Client: The target is a lipoyl-binding domain-containing protein from unclassified Bacteroidota: MKLDIKINERIATVEMIENTGKTFKIKVDDQIYEVDSKEVKDGVFSILNDNKSYLIDIISGSSNKNFEVVAWNKVFPVDIIDAEAKYLMSRGQGTTGDDENVISSPMPGKIVKIMVKKGDVLKAGDTVIVVSAMKMESEYKVKQDSTVQDILVSEGDTIEGHQPLVIVE

The starting minibinder is: SALSDADLRRILRRIRARDGVVLSARIVRRLRAYLRFFGFRSADEFLRLYDDISDEDFAIFFGPDAARRRR

Co-folded model of the target and the binder:
Amino acid sequence: MKLDIKINERIATVEMIENTGKTFKIKVDDQIYEVDSKEVKDGVFSILNDNKSYLIDIISGSSNKNFEVVAWNKVFPVDIIDAEAKYLMSRGQGTTGDDENVISSPMPGKIVKIMVKKGDVLKAGDTVIVVSAMKMESEYKVKQDSTVQDILVSEGDTIEGHQPLVIVE
Amino acid sequence: SALSDADLRRILRRIRARDGVVLSARIVRRLRAYLRFFGFRSADEFLRLYDDISDEDFAIFFGPDAARRRR
């Protein structure tokens, strides 16, 4: 498994070579590291590499590809740039529209209101669906002029994070 | 504008203390995403809401396994 990761202004390529659950052998660019890692508390990891110990807190950002990593009282923004993101950035055509054509919530919640019907013609910025998560409501909008292709949920439904809710074209 | 690390740790401690939630890395990531998505600015702001959530809200957000452990 191989990923590109953005750390501040630097992009590093990371590849998992071995994972025994407790010890990891990873390649970061041209360097191979063997580390012991243990989650000691609440997303806090104790990492041992080359007789040096690091205490790392990993905080999720707005998506499952964005993180803040806290080490030694410094915060490092970390972004995962996977093959899909690189592909979409390098091409600007066909398959990009499919991901933008699926309306979903990044977190579990409940459908409060569906503002559209199948076949509706929407303009960029139109609200499609309202979802609540722990009492907070969010409006989800189309990013581009679209037509509603399918509505996969009903008002009152409980949904999971990243579950497709509405398909547009 | 973002919650401090101290605020986040205070939130996690309250959730663990009140509801006995096992705070896996996945659940912590989800909660942090929630806090950023809705723009919470302090632990107190979130905790006023959290202390009054329903069992349904808890189960939806934290999952059925976490809800079972509350019992």

Consultant: All structures and binding changes here are computed predictions, not laboratory measurements.

Client: If R9->Y + V28->P + F61->Y goes into the binder, is the complex more or less stable?

Consultant: Far less stable, by prediction. Only F61 originally has steady contacts, with target M107 and M134, and the variant cannot be placed reliably. Proline may disrupt helix 2, or the added hydroxyl may suit those methionines poorly.

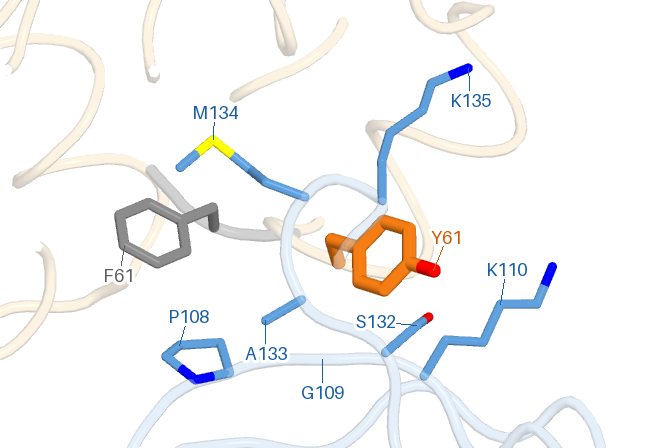
F61->Y overlaid on the earlier pose near target P108 and M134, with the old side chain gray, the new orange and target residues blue. These views use one predicted model apiece and draw its polar contacts as dashes; the text goes by what most predictions agree on, which may be fewer bonds.

Client: With A17->D + D57->E, does the binder hold on more firmly?

Consultant: Yes, more firmly in the model, and this becomes the parent sequence. Position 17 makes no steady contact either way. In helix 4, D57 rests against target M134, whereas the longer E57 forms a salt bridge with target K135, the likely benefit.

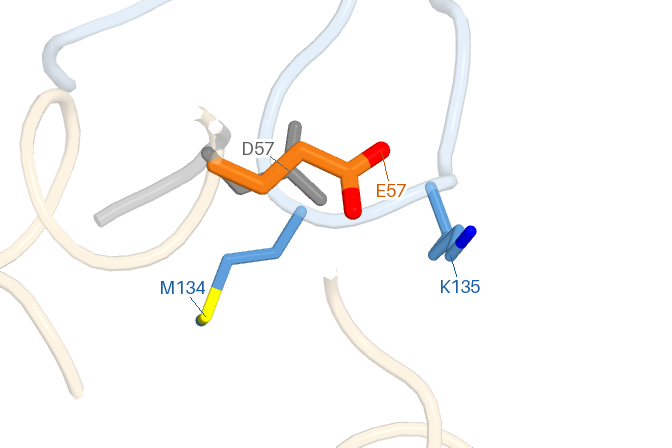
D57->E beside target M134 and K135.

Client: Does Y34->F + F38->R enhance binding?

Consultant: No, predicted binding falls sharply, leaving no dependable pose. These helix 2 rings share target M107 and M136, and Y34 hydrogen-bonds to the target's M134 backbone. Removing the hydroxyl and putting charge on a greasy surface could both hurt.

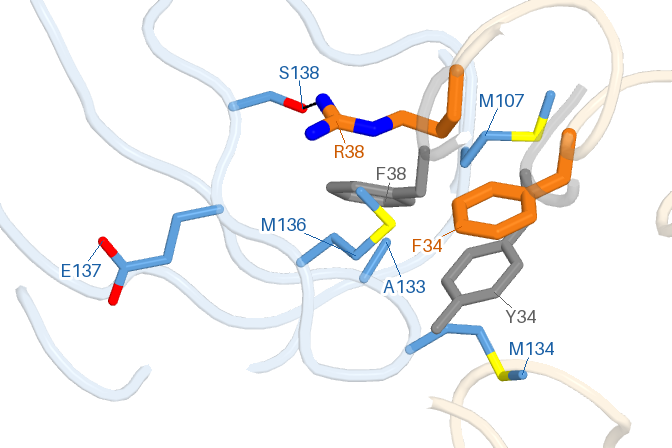
Y34->F + F38->R near target M107, M134 and M136.

Client: What does F38->Y + I53->L + E57->D do to the complex's stability?

Consultant: Predicted stability drops. Y38 hydrogen-bonds to the target's M136 backbone but gives up target M107 and S138. L53 keeps the same partners. D57 loses the bridge to target K135, and one from binder D52 apparently does not compensate.

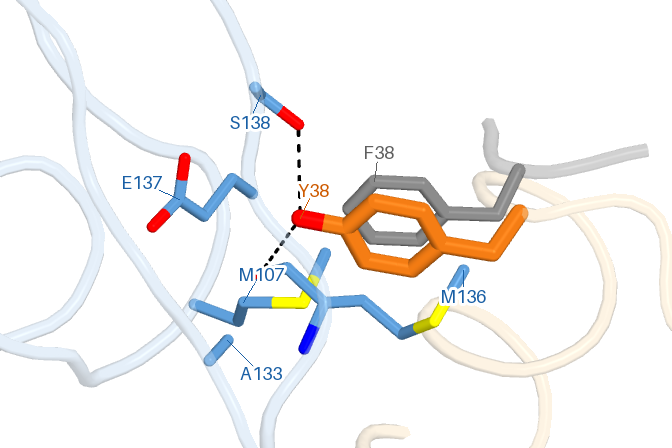
F38->Y near target M107, M136 and S138.

Client: Is the hold firmer with A33->R + E57->R?

Consultant: No, it is predicted to be much weaker, with a shifted pose. A33 grazes target M107, while R33 meets target P106. R57 puts a positive charge against target K135, plausibly turning attraction into repulsion.

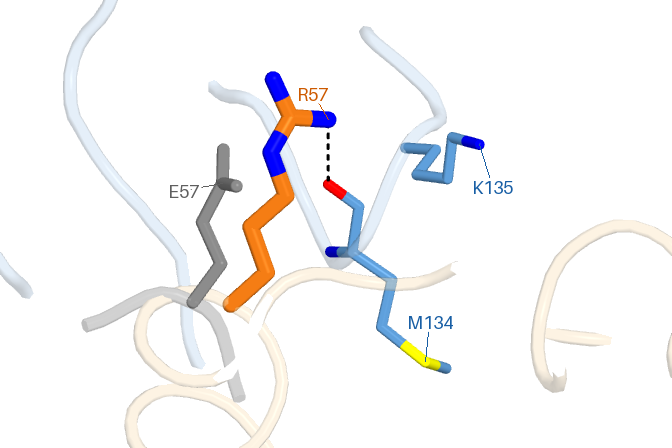
E57->R beside target M134 and K135.

Client: Does F38->Y + E57->D improve binding?

Consultant: No, it reduces predicted binding. Y38 again trades packing for a hydrogen bond, position 57 loses its bridge, and binder F40 leaves target M136. The pair is therefore unfavorable even without I53->L, though neither change is isolated.

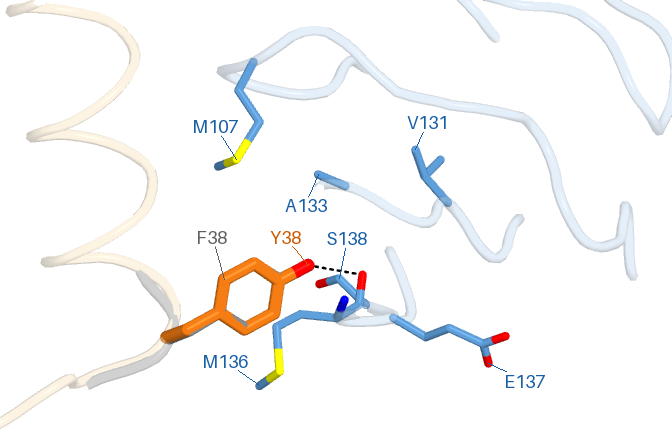
F38->Y near target M107 and M136, with the old binder overlaid on the new pose.

Client: Is the complex more or less stable with I60->V + F61->K?

Consultant: Far less stable in the prediction, with no trustworthy placement. In the parent sequence, I60 covers target P108, G109 and T158, and F61 lies against two target methionines. A shorter side chain and a charged one probably undermine that packing.

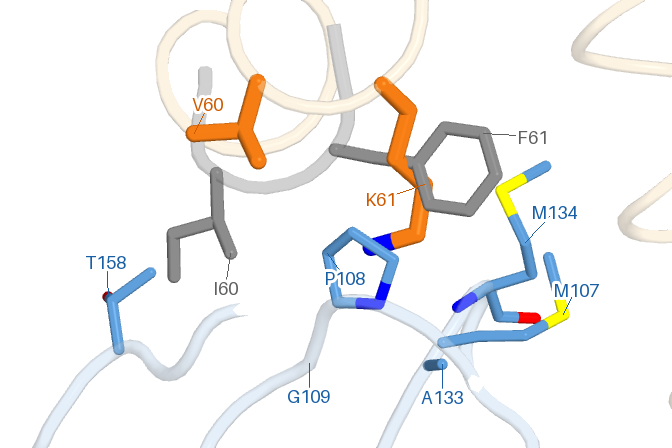
I60->V + F61->K near target M107, P108, M134 and T158.

Client: Would F38->L + E56->D tighten the grip?

Consultant: No, the modelled grip is much looser and the pose moves. Of F38's four partners, L38 keeps only target M136. D56 loses E56's salt bridge to target K110, presumably for lack of reach.

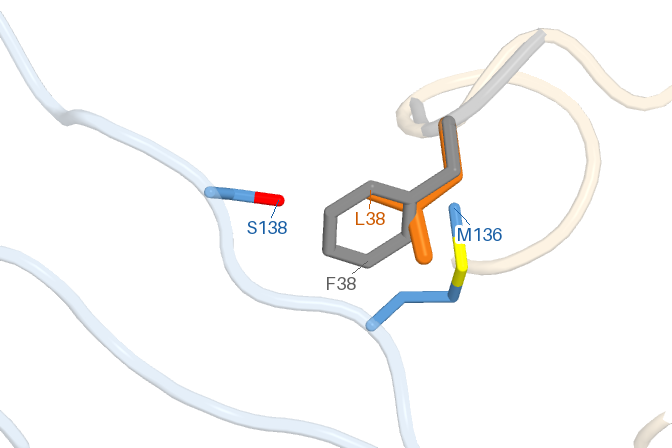
F38->L near target M136 and S138, with the old binder overlaid on the new pose.

Client: Does R26->D + R30->Y enhance binding?

Consultant: Yes, predicted binding improves, giving a new parent sequence. D26 loses a glancing contact with target I59. Where R30 meets only target P108, Y30 spans target M107, P108 and G161, suggesting a broad ring fits better. The pose also shifts, bringing helix 1 onto target V70, K74 and V75.

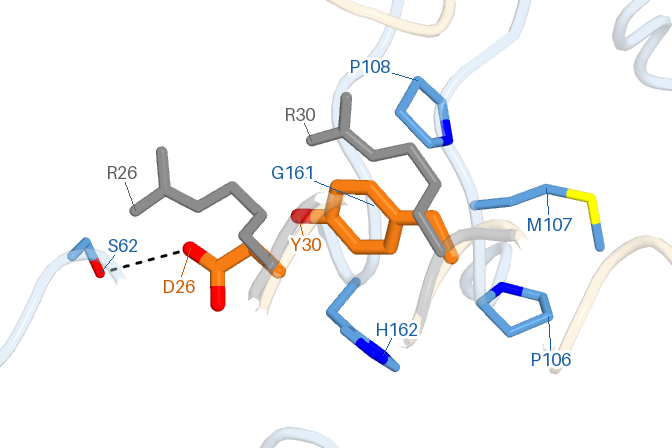
R26->D + R30->Y with target S62, M107, P108 and G161, the old binder overlaid on the new pose.

Client: How stable is the complex with R32->L + F62->V?

Consultant: About equally stable, as computed, so the parent sequence stays. R32's bonds to target E68 and V75 disappear, as does F62's contact with target M134. Binder F58 moves onto that methionine, perhaps compensating.

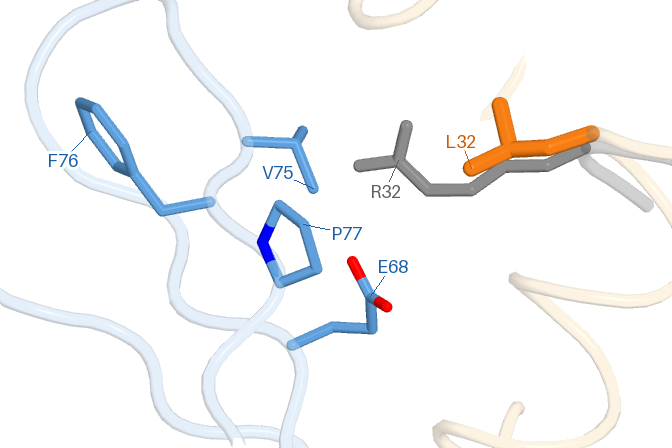
R32->L near target E68 and V75.

Client: Does the binder hold more firmly with D26->R + I27->L + I53->L?

Consultant: Yes, the predicted hold is firmer, and all three enter the parent sequence. R26 only brushes target S62, position 27 stays out of contact, and loop residue 53 keeps target M134 and K135, which explains little. The gain may be indirect: binder Y30 and D52 add hydrogen bonds to target G161 and K135, and binder V28 meets target I59.

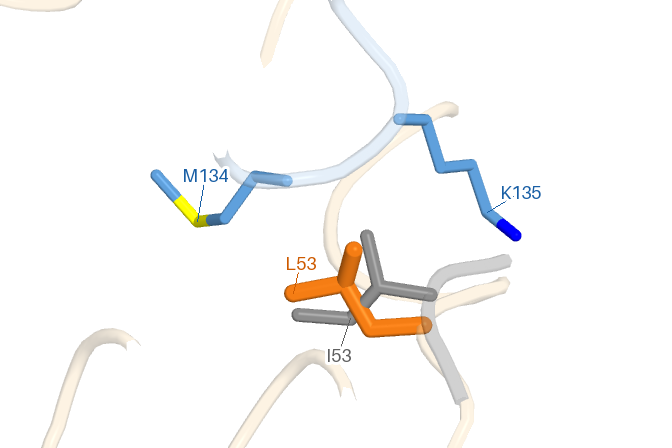
I53->L beside target M134 and K135.

Client: Does A33->T + S54->D strengthen binding?

Consultant: No, predicted binding is essentially unaltered, and neither is kept. T33 touches target P106 as alanine does, and D54 loses only a faint contact with target K135.

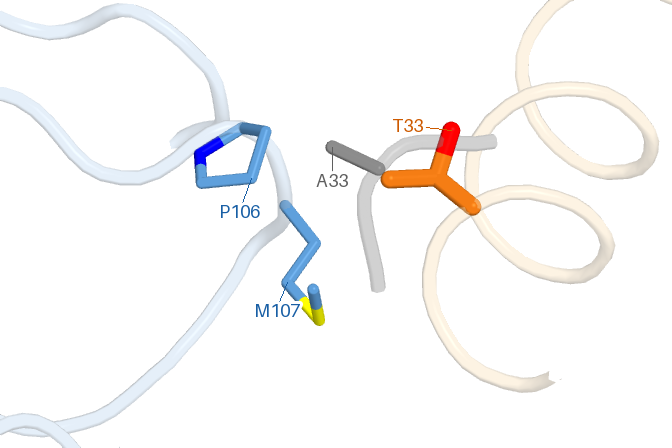
A33->T beside target P106 and M107.

Client: With Y30->A + F38->L, is the complex more or less stable?

Consultant: Much less stable, by prediction. A30 retains only target M107, and L38 only target M136. Both probably leave too much surface uncovered.

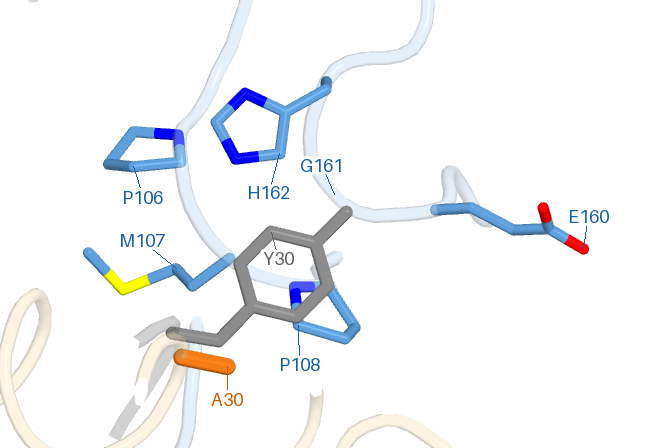
Y30->A near target M107, P108 and G161.

Client: Would A25->E + Y30->L + F62->G give a firmer hold?

Consultant: No, a weaker one is expected. E25 loses alanine's packing against target N66 and F67, L30 keeps only target P108, and G62 leaves target M134. The binder shifts and sheds helix 1 contacts, so the cost may be shared.

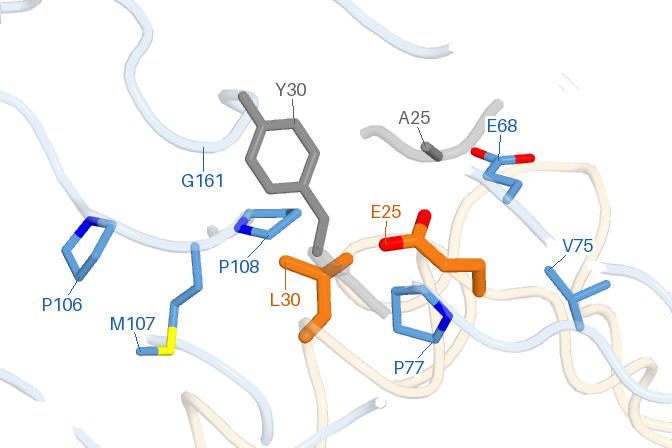
Y30->L + A25->E with target E68, P108 and G161.

Client: Does D5->N + F37->W + F38->W enhance binding?

Consultant: No, computed binding decreases. W37 adds target P106 and a hydrogen bond to target S138, but W38 loses target M107. N5 lets go of target K74 and V75, and other helix 1 contacts vanish, possibly outweighing the additions.

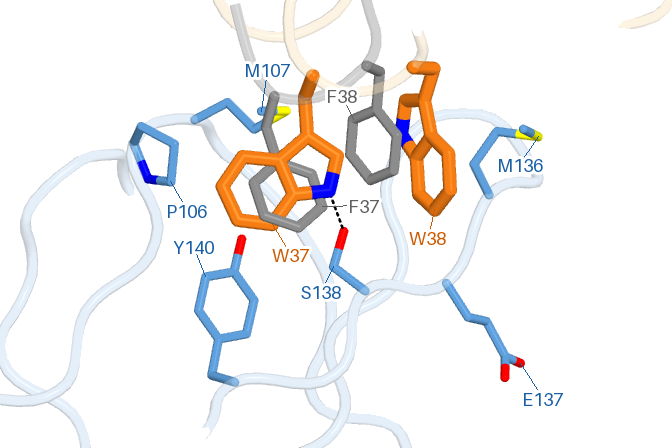
F37->W + F38->W near target P106, M107, S138 and Y140.

Client: How does A25->D + Y30->I affect the complex's stability?

Consultant: Predicted stability falls steeply. D25 leaves target N66 and F67, I30 holds only target P108, and helix 1 loses contacts as the pose shifts. Again an acid at 25 accompanies loss of the ring, so their effects cannot be separated.

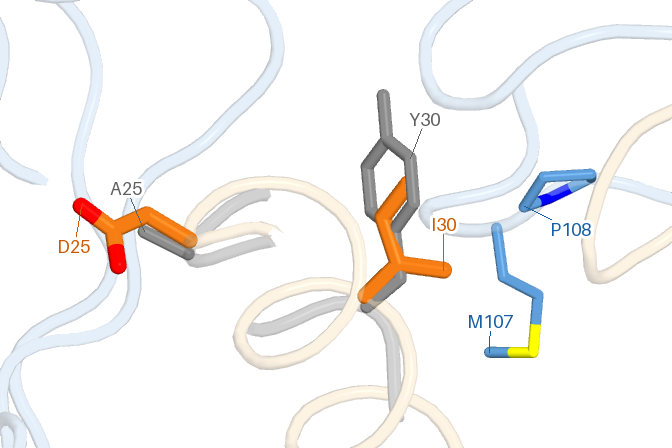
Y30->I + A25->D with target M107 and P108, the old binder overlaid on the new pose.

Client: Is the grip firmer with R9->F + Y30->T?

Consultant: No, it is less firm in the model. F9 still touches target V70 but lacks arginine's hydrogen bonds to target W72 and N73. T30 keeps only target M107 and is probably too short for the bond to target G161.

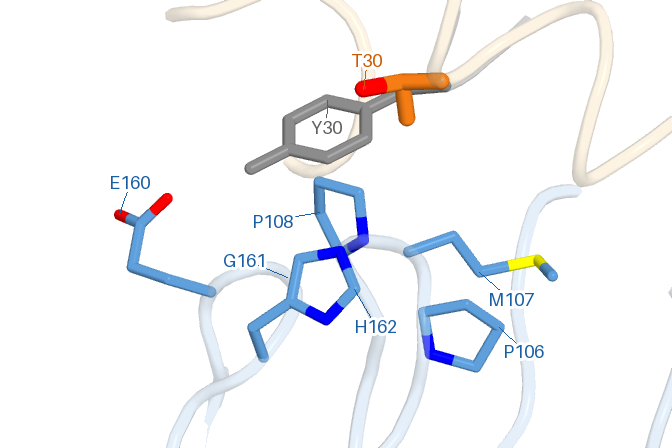
Y30->T near target M107, P108 and G161.

Client: Which design comes out best overall?

Consultant: The one carrying A17->D + I27->L + R30->Y + I53->L + D57->E, predicted to bind far better than the start: SALSDADLRRILRRIRDRDGVVLSARLVRYLRAYLRFFGFRSADEFLRLYDDLSDEEFAIFFGPDAARRRR

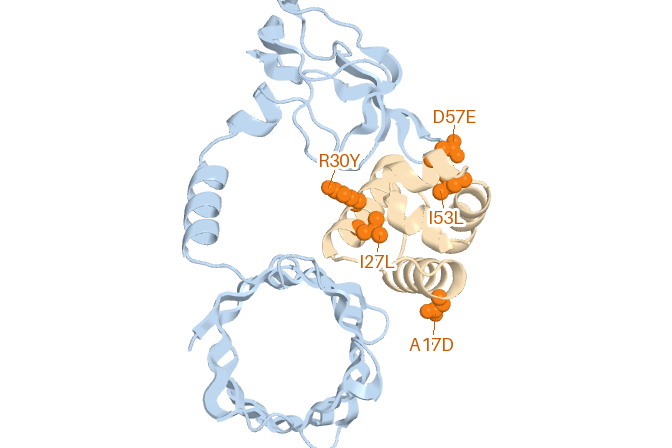
The final complex, target pale blue and binder pale orange, with side chains that differ from the start as orange spheres.

Client: What does this target want from a binder?

Consultant: The predictions favor aromatic side chains over the target's M107, P108, M134 and M136: tyrosines at binder positions 30 and 34, which also hydrogen-bond to the target backbone, and phenylalanines at 37, 38 and 61. Binder L49, L53 and I60 extend the packing, while glutamates at 56 and 57 reach target K110 and K135. On the target's stretch from N66 to V75, the favored partners are the binder's small A25 and hydrogen-bonding D5 and R9.

The predictions disfavor small or aliphatic replacements for Y30, every tested substitute for F38, positive charge at 57 or 61, shortened glutamates and acids at 25. Because the changes come in groups, each of these preferences remains an inference.